Mutating a helical minibinder against an SRPBCC family protein

The target was an SRPBCC family protein from the Terrabacteria group, possibly a single domain of it: MPKLEFSADVVVRTSPERAFDYFADYHHVAQVLQGVTHWEPISSRSAGIGARYKVELTAMGFPLRSVLRLDRWRKPHEIGWVSESGLIKQEGGFTFTKVPEGVHVGLRIVYEPPASVIGFAVAKSVDWVVRQQLQQAMERIRDTLESAGT

The starting design was a 91-residue minibinder: MSEEEIEREAERMASEIMSGDKEKMERVLDKMREAARRYPSVRLKVRVLILTSRGFSRERDKLSEEEKEFFREGIKNQLKDIFRILSAEQQ

Structure prediction before any mutation:
């Protein structure tokens, strides 16, 4: 069964700590990603290991819904999650790696659709659009961090 | 068509597609192909509906009830999207 992997990355002229703190606040992520994915907190905590979110990506009429739990929280290096339940298995995270120009921020999301998801072709047609939208969202975050993080 | 009419028709047609009666499914898909001939704006969406519906029909015996409901929601949404476009073209 094929996995769908989406990734995006930017280099931001800031410290790993400032980038981590920005992404640790889900309001910032949700605002930038609202046109691509919807993130809604469903636990009392919205940060750190154990925080839970309901997420949705709609692809060709199919609502790809998951409940995610943060399972990695390594300031300033990583925020990560796994799916807890549901039809769609997903994992992913943000990574923050020091580089000479500032910090490399990577986003990686892996979906494991059910074997019965129609159309291998349908899943592939979503792939390109989602990748482009995620990359553009990451670039918007970079611009915001560089203008606000002086 | 009103949003209530769109919802009702999409639900009815999704049920026919998913009924297990291949003749009912193909009659719905034939109607959608005729709409695509008349209104080019829905051609791609009708193609996606056809692929989705036939994929479901082929795999149905292997699907859990949760997976069947996922297909039902998807097919209904595809139909609603088509009907919204067709309704706008009649205005």

The site centred on target residues M60 to R65, a largely hydrophobic stretch running from a loop into a strand, with target L87, S116 and I118 nearby. The binder met it with helices 3 and 4. All the structures here, and every gain or loss, were computed rather than measured. Each trial mutated the best design so far, called the reference, and was compared with it.

Trial 1 made E66M and E73R in helix 4. E66 had grazed target L87, while E73 had rested on target P63 and formed a salt bridge with target R65. The variant scored far below the reference and could not be placed confidently on the target. The likely cause was the replacement of an attractive charge pair with two arginines, although E66M was not tested separately.

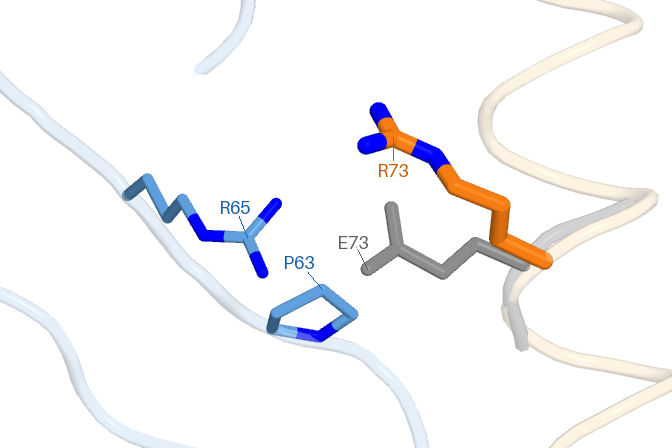
E73R near target P63 and R65, laid onto the reference pose, with the old side chain gray, the new one orange and target residues blue. Here and below, any dashes link polar atoms that lie close in one sampled model; the text counts only contacts that most of the models share.

Trial 2 combined F70W and G74A, also in helix 4. F70 had lain against target F62, P63, L64 and L87, and G74 had just reached target G61 and F62. The pair scored above the reference and was carried forward. W70 gave up target L64, added I88 and P114, and hydrogen-bonded to the backbone of P63. A74 settled against target F62, and binder E59 met target I118. Alanine stabilizes helices and its methyl group may have filled a gap, but either mutation could have supplied the gain.

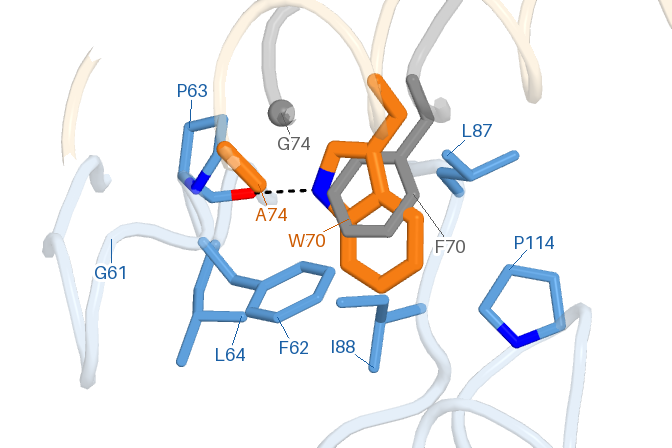
F70W and G74A among target G61, F62, P63, L64, L87, I88 and P114.

Trial 3 made R47K and T52S in helix 3, along with the reversion W70F. R47 had lacked a lasting contact, T52 had leaned on target F62, and W70 had made the contacts just described. Scoring above the reference, this design replaced it. K47 brushed target S125, and S52 lightly met target F62, I118 and V122. F70 lost the hydrogen bond but regained target L64 and kept I88 and P114, which suggested that the broader packing did not require tryptophan.

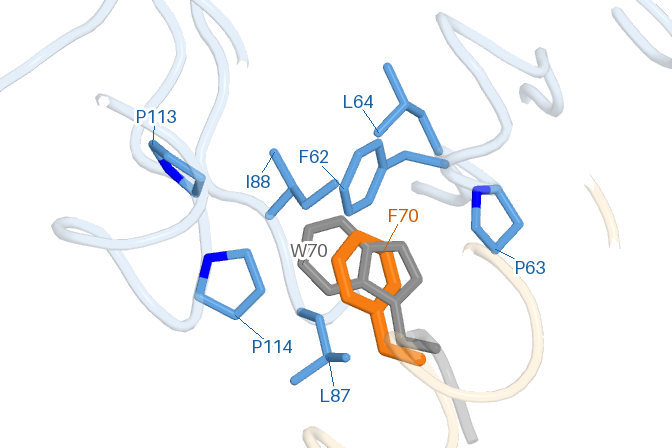
W70F with target F62, P63, L64, L87, I88, P113 and P114.

Trial 4 introduced A74M and N77D in helix 4. A74 had touched target F62, and N77 had sat against target G61, hydrogen-bonding to its backbone. The design scored far below the reference, and no reliable binding arrangement emerged. Methionine may have been too long for the space, and aspartate cannot donate a hydrogen bond as asparagine does.

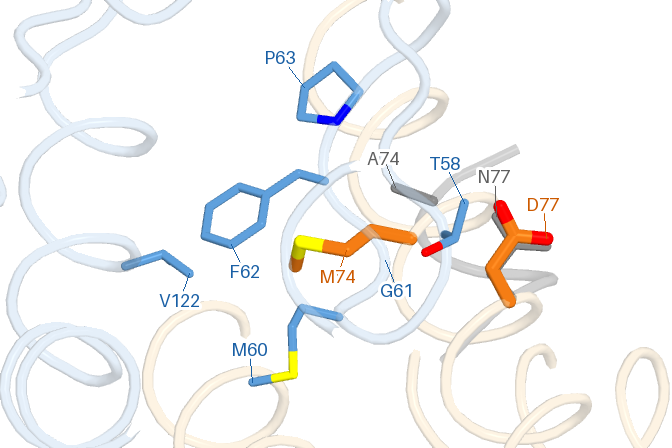
A74M and N77D near target M60, G61, F62 and P63.

In trial 5, K47R and G55N in helix 3 accompanied A74G. The old contacts were light ones from K47 to target S125 and from G55 to target I118, and a firmer one from A74 to target F62. The result scored below the reference. The binder shifted, leaving R47 without a stable partner, N55 skimming target S116 and G119, and G74 only grazing target G61 and F62. Losing the alanine methyl group was one plausible cause.

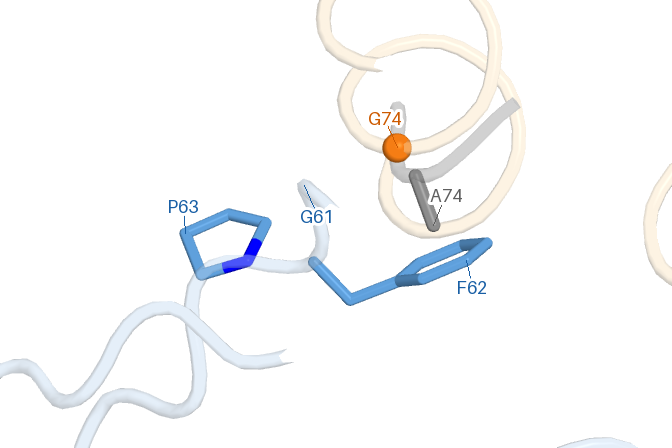
A74G beside target G61, F62 and P63.

Trial 6 paired G55H with R72Y. G55 had brushed target I118, and R72, in helix 4, had made no persistent contact. This variant scored above the reference and took its place. H55 packed against target V117, while Y72 stayed off the interface. The binder moved, giving up contacts with target V126, V122 and I118 and bringing its own L44, K47 and V48 against target F120. Burial of that aromatic ring probably helped. H55 seemed the likelier contributor, though the two mutations were never separated.

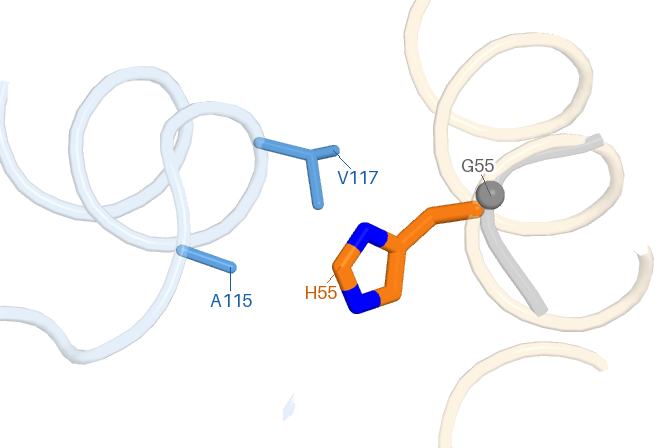
G55H near target A115 and V117, with the old binder laid onto the new pose.

Trial 7 made K45E, F70M and F71A. K45, in helix 3, had grazed target M60. F70 now spanned target F62, P63, L64, L87 and I118, and its neighbour F71 also rested on target F62. The variant scored far below the reference, with no dependable placement. Removing both rings probably stripped much of the cover from this hydrophobic patch, and the charge reversal may have added to the cost.

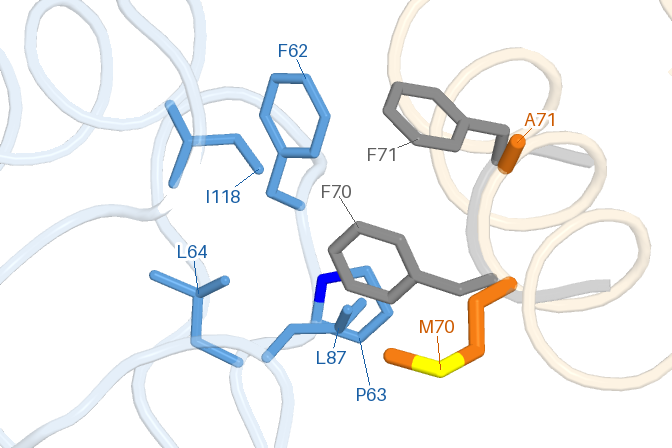
F70M and F71A on the reference pose, with target F62, P63, L64, L87 and I118.

The mutations in trial 8 were M18V and K45W. M18, in helix 1, had no regular contact with the target, and K45 had only a slight one with target M60. Together they scored below the reference. W45 did pack against target M60, but the binder shifted, separating its L44 and K47 from target F120 and its L51 from target V117. The local gain apparently did not repay those losses.

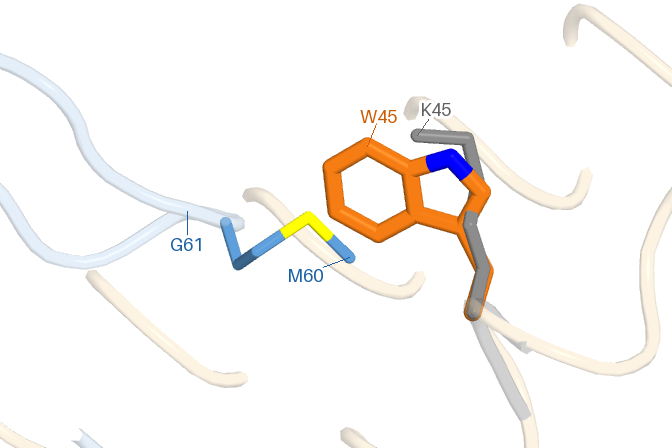
K45W near target M60 and G61, with the old binder laid onto the new pose.

Trial 9 tested S52T and H55L. S52 had lightly touched target F62 and V117, and H55 had lain against the latter. This design scored far below the reference. T52 pressed on target F62 and L55 still met target V117, yet the pose changed and binder L44, K47 and V48 all left target F120. More hydrophobic side chains here seemed to favor a different, poorer seating of helix 3.

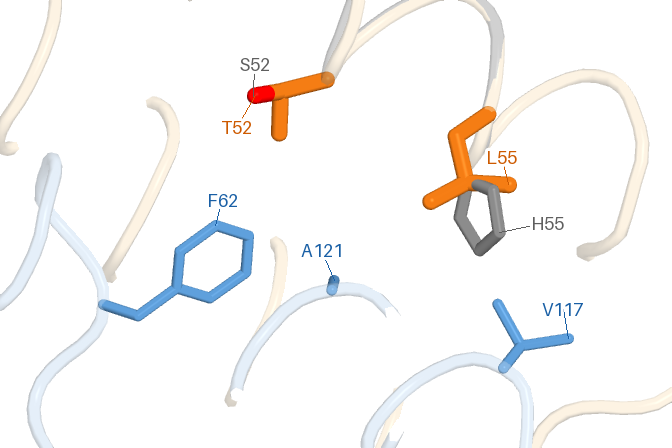
H55L and S52T near target F62, V117 and A121, with the old binder laid onto the new pose.

Trial 10 joined L44M in helix 3 to E67S in helix 4. L44 had nestled among target M60, F120 and K124, and E67 had rested on target L87. The combination scored far below the reference. In a shifted pose, M44 only skimmed target M60, S125 and V129, S67 brushed target V117, and the packing around target F120 was lost. Branched leucine may have fitted that spot better than flexible methionine, and serine was probably too short to replace glutamate.

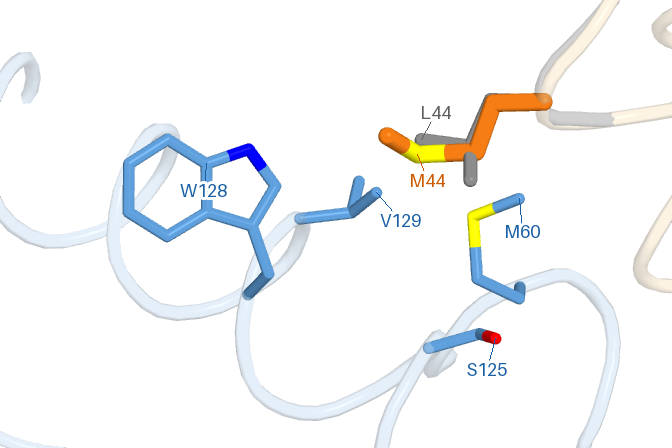
L44M near target M60, S125, W128 and V129, with the old binder laid onto the new pose.

Trial 11 made S52T, E59Q and F71Y. S52 had grazed target F62 and V117, E59 in helix 3 no longer had a stable partner, and F71 had packed against target F62. The variant scored far below the reference, and its position on the target was uncertain. A tyrosine hydroxyl could have been costly to bury, although S52T, shared with trial 9, was also a candidate.

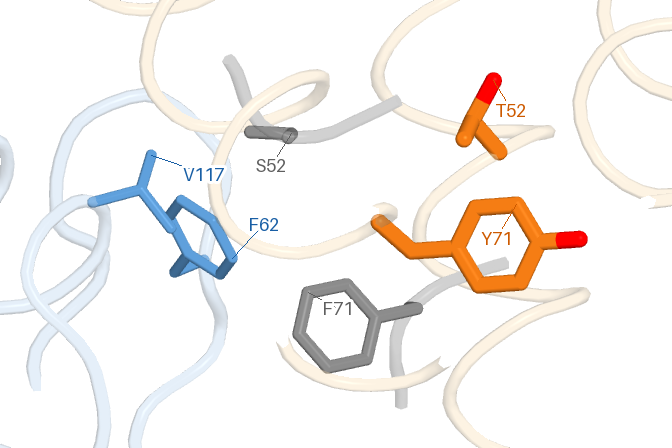
F71Y and S52T on the reference pose, with target F62 and V117.

Trial 12 brought together L44V, E67Q and N77M. L44 had contacted target M60, F120 and K124, E67 had touched target L87, and N77 had bonded to the backbone of target G61. These scored far below the reference and yielded no trustworthy pose. Methionine could not reproduce the asparagine hydrogen bond, a likely cost, and the shorter valine may have left a gap.

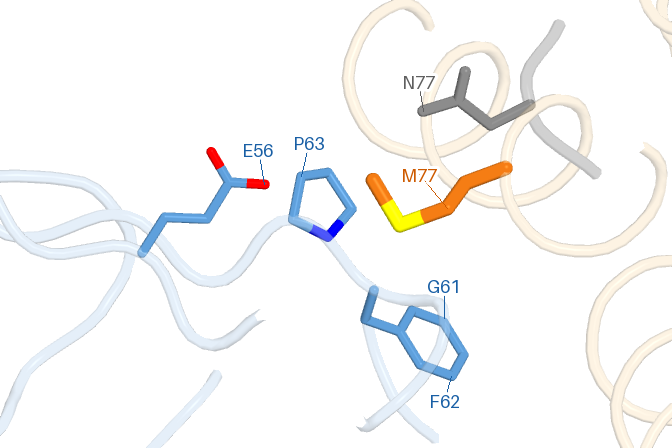
N77M near target E56, G61, F62 and P63.

Trial 13 tried F70W with A74S. F70 had covered target F62, P63, L64, L87 and I118, and A74 had met target F62. The design scored far below the reference. W70 again bonded to the backbone of target P63 and traded target L64 for I88 and V117, while S74 stayed on target F62. However, the binder shifted and helix 3 lost target F120. Tryptophan had been accepted in trial 2, so its effect may have depended on the pose.

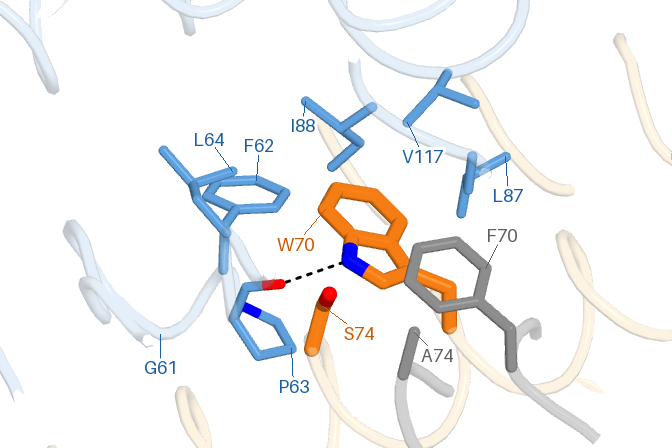
F70W and A74S among target G61, F62, P63, L64, L87, I88 and V117.

In trial 14 the mutations were S52M and F70V. S52 had just reached target F62 and V117, and F70 had occupied the patch around target P63 and L87. The pair scored far below the reference, and no convincing complex was predicted. Valine was probably too small to span the patch, while methionine may have crowded the interface.

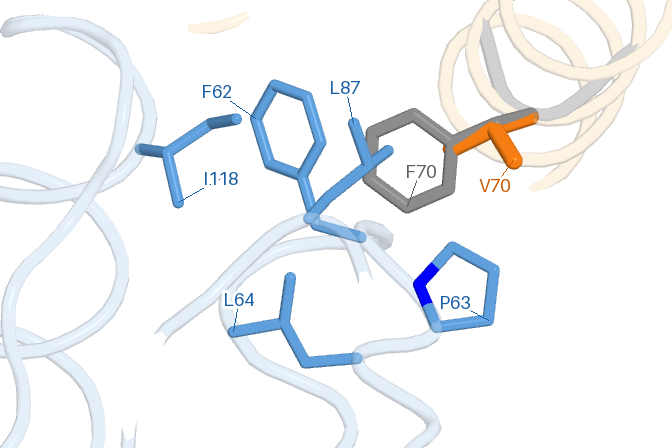
F70V on the reference pose, with target F62, P63, L64, L87 and I118.

Trial 15 made A74I and Q78Y in helix 4. A74 had sat on target F62, and Q78 had hydrogen-bonded to the backbone of target M60. The outcome was a score far below the reference, without a well-defined pose. Added bulk close to the target loop, loss of the glutamine hydrogen bond, or both could have been responsible.

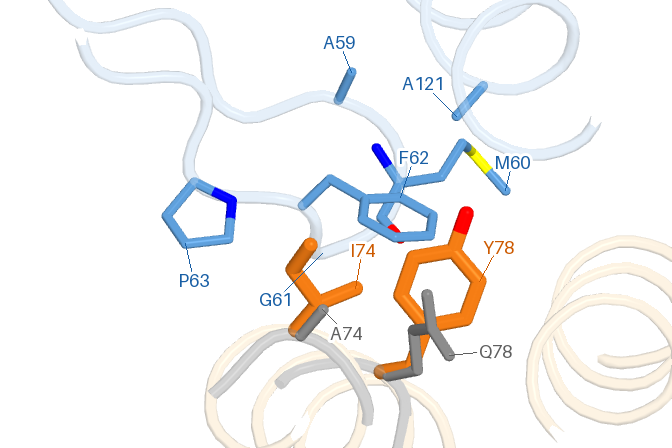
Q78Y and A74I on the reference pose, near target M60, G61, F62 and P63.

Trial 16 combined K45I and A74V. K45 had brushed target M60, and A74 had rested against target F62. This variant scored below the reference. I45 and V74 packed against those same partners, and binder H55 gained a hydrogen bond to the backbone of target S116. The binder also moved off target F120, which probably outweighed the additions.

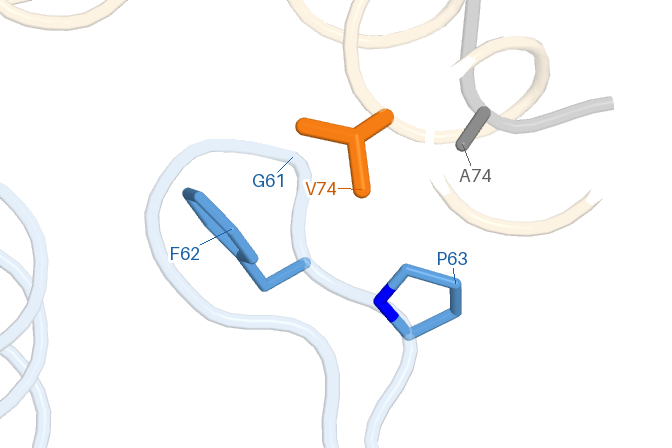
A74V beside target G61, F62 and P63.

Trial 17 paired K45S with F70W. K45 had lightly touched target M60, and F70 had lain across target F62, P63, L64, L87 and I118. The result scored far below the reference. S45 made no lasting contact, W70 repeated its contacts from trial 13, and helix 3 again left target F120. The recurrence suggested that the larger ring displaced the binder, although F70W was never tested alone.

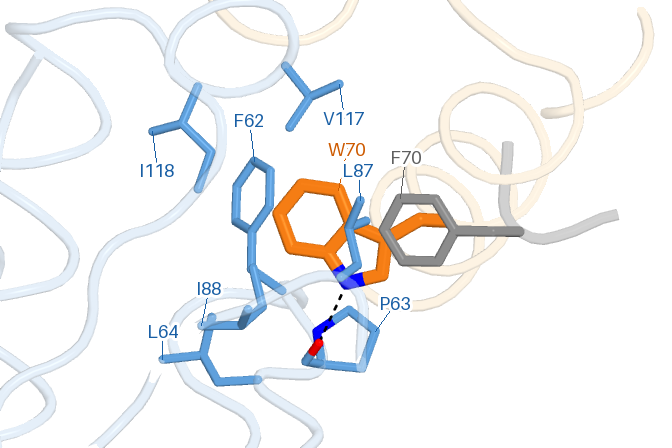
F70W with target F62, P63, L64, L87, I88, V117 and I118.

The best design was therefore that of trial 6, which carried R47K, T52S, G55H, R72Y and G74A. It scored far above the starting design, and its interface was predicted with confidence. Its sequence was: MSEEEIEREAERMASEIMSGDKEKMERVLDKMREAARRYPSVRLKVKVLILSSRHFSRERDKLSEEEKEFFYEAIKNQLKDIFRILSAEQQ

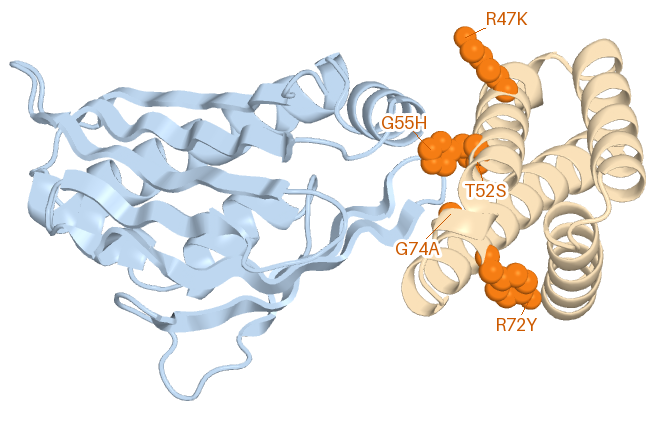
The final complex, with the target pale blue, the binder pale orange and the side chains that differ from the start as orange spheres.

On binder helix 4, the predictions favored phenylalanines at 70 and 71 over the hydrophobic patch around target F62, with a compact alanine at 74. Around this core, binder E73 paired with target R65, binder E67 rested on target L87, and the amides of binder N77 and Q78 bonded to the target backbone at G61 and M60. On helix 3, they favored L44, K47 and V48 placing their aliphatic surfaces against target F120, L51 and H55 meeting target V117, and a small serine at 52.

Because mutations came in groups, these preferences remained inferences. The predictions disfavored designs that reversed the charge at binder position 73, removed the rings at 70 and 71, replaced the amides at 77 or 78, or enlarged A74. They also disfavored variants that gained a local contact while drawing helix 3 away from target F120.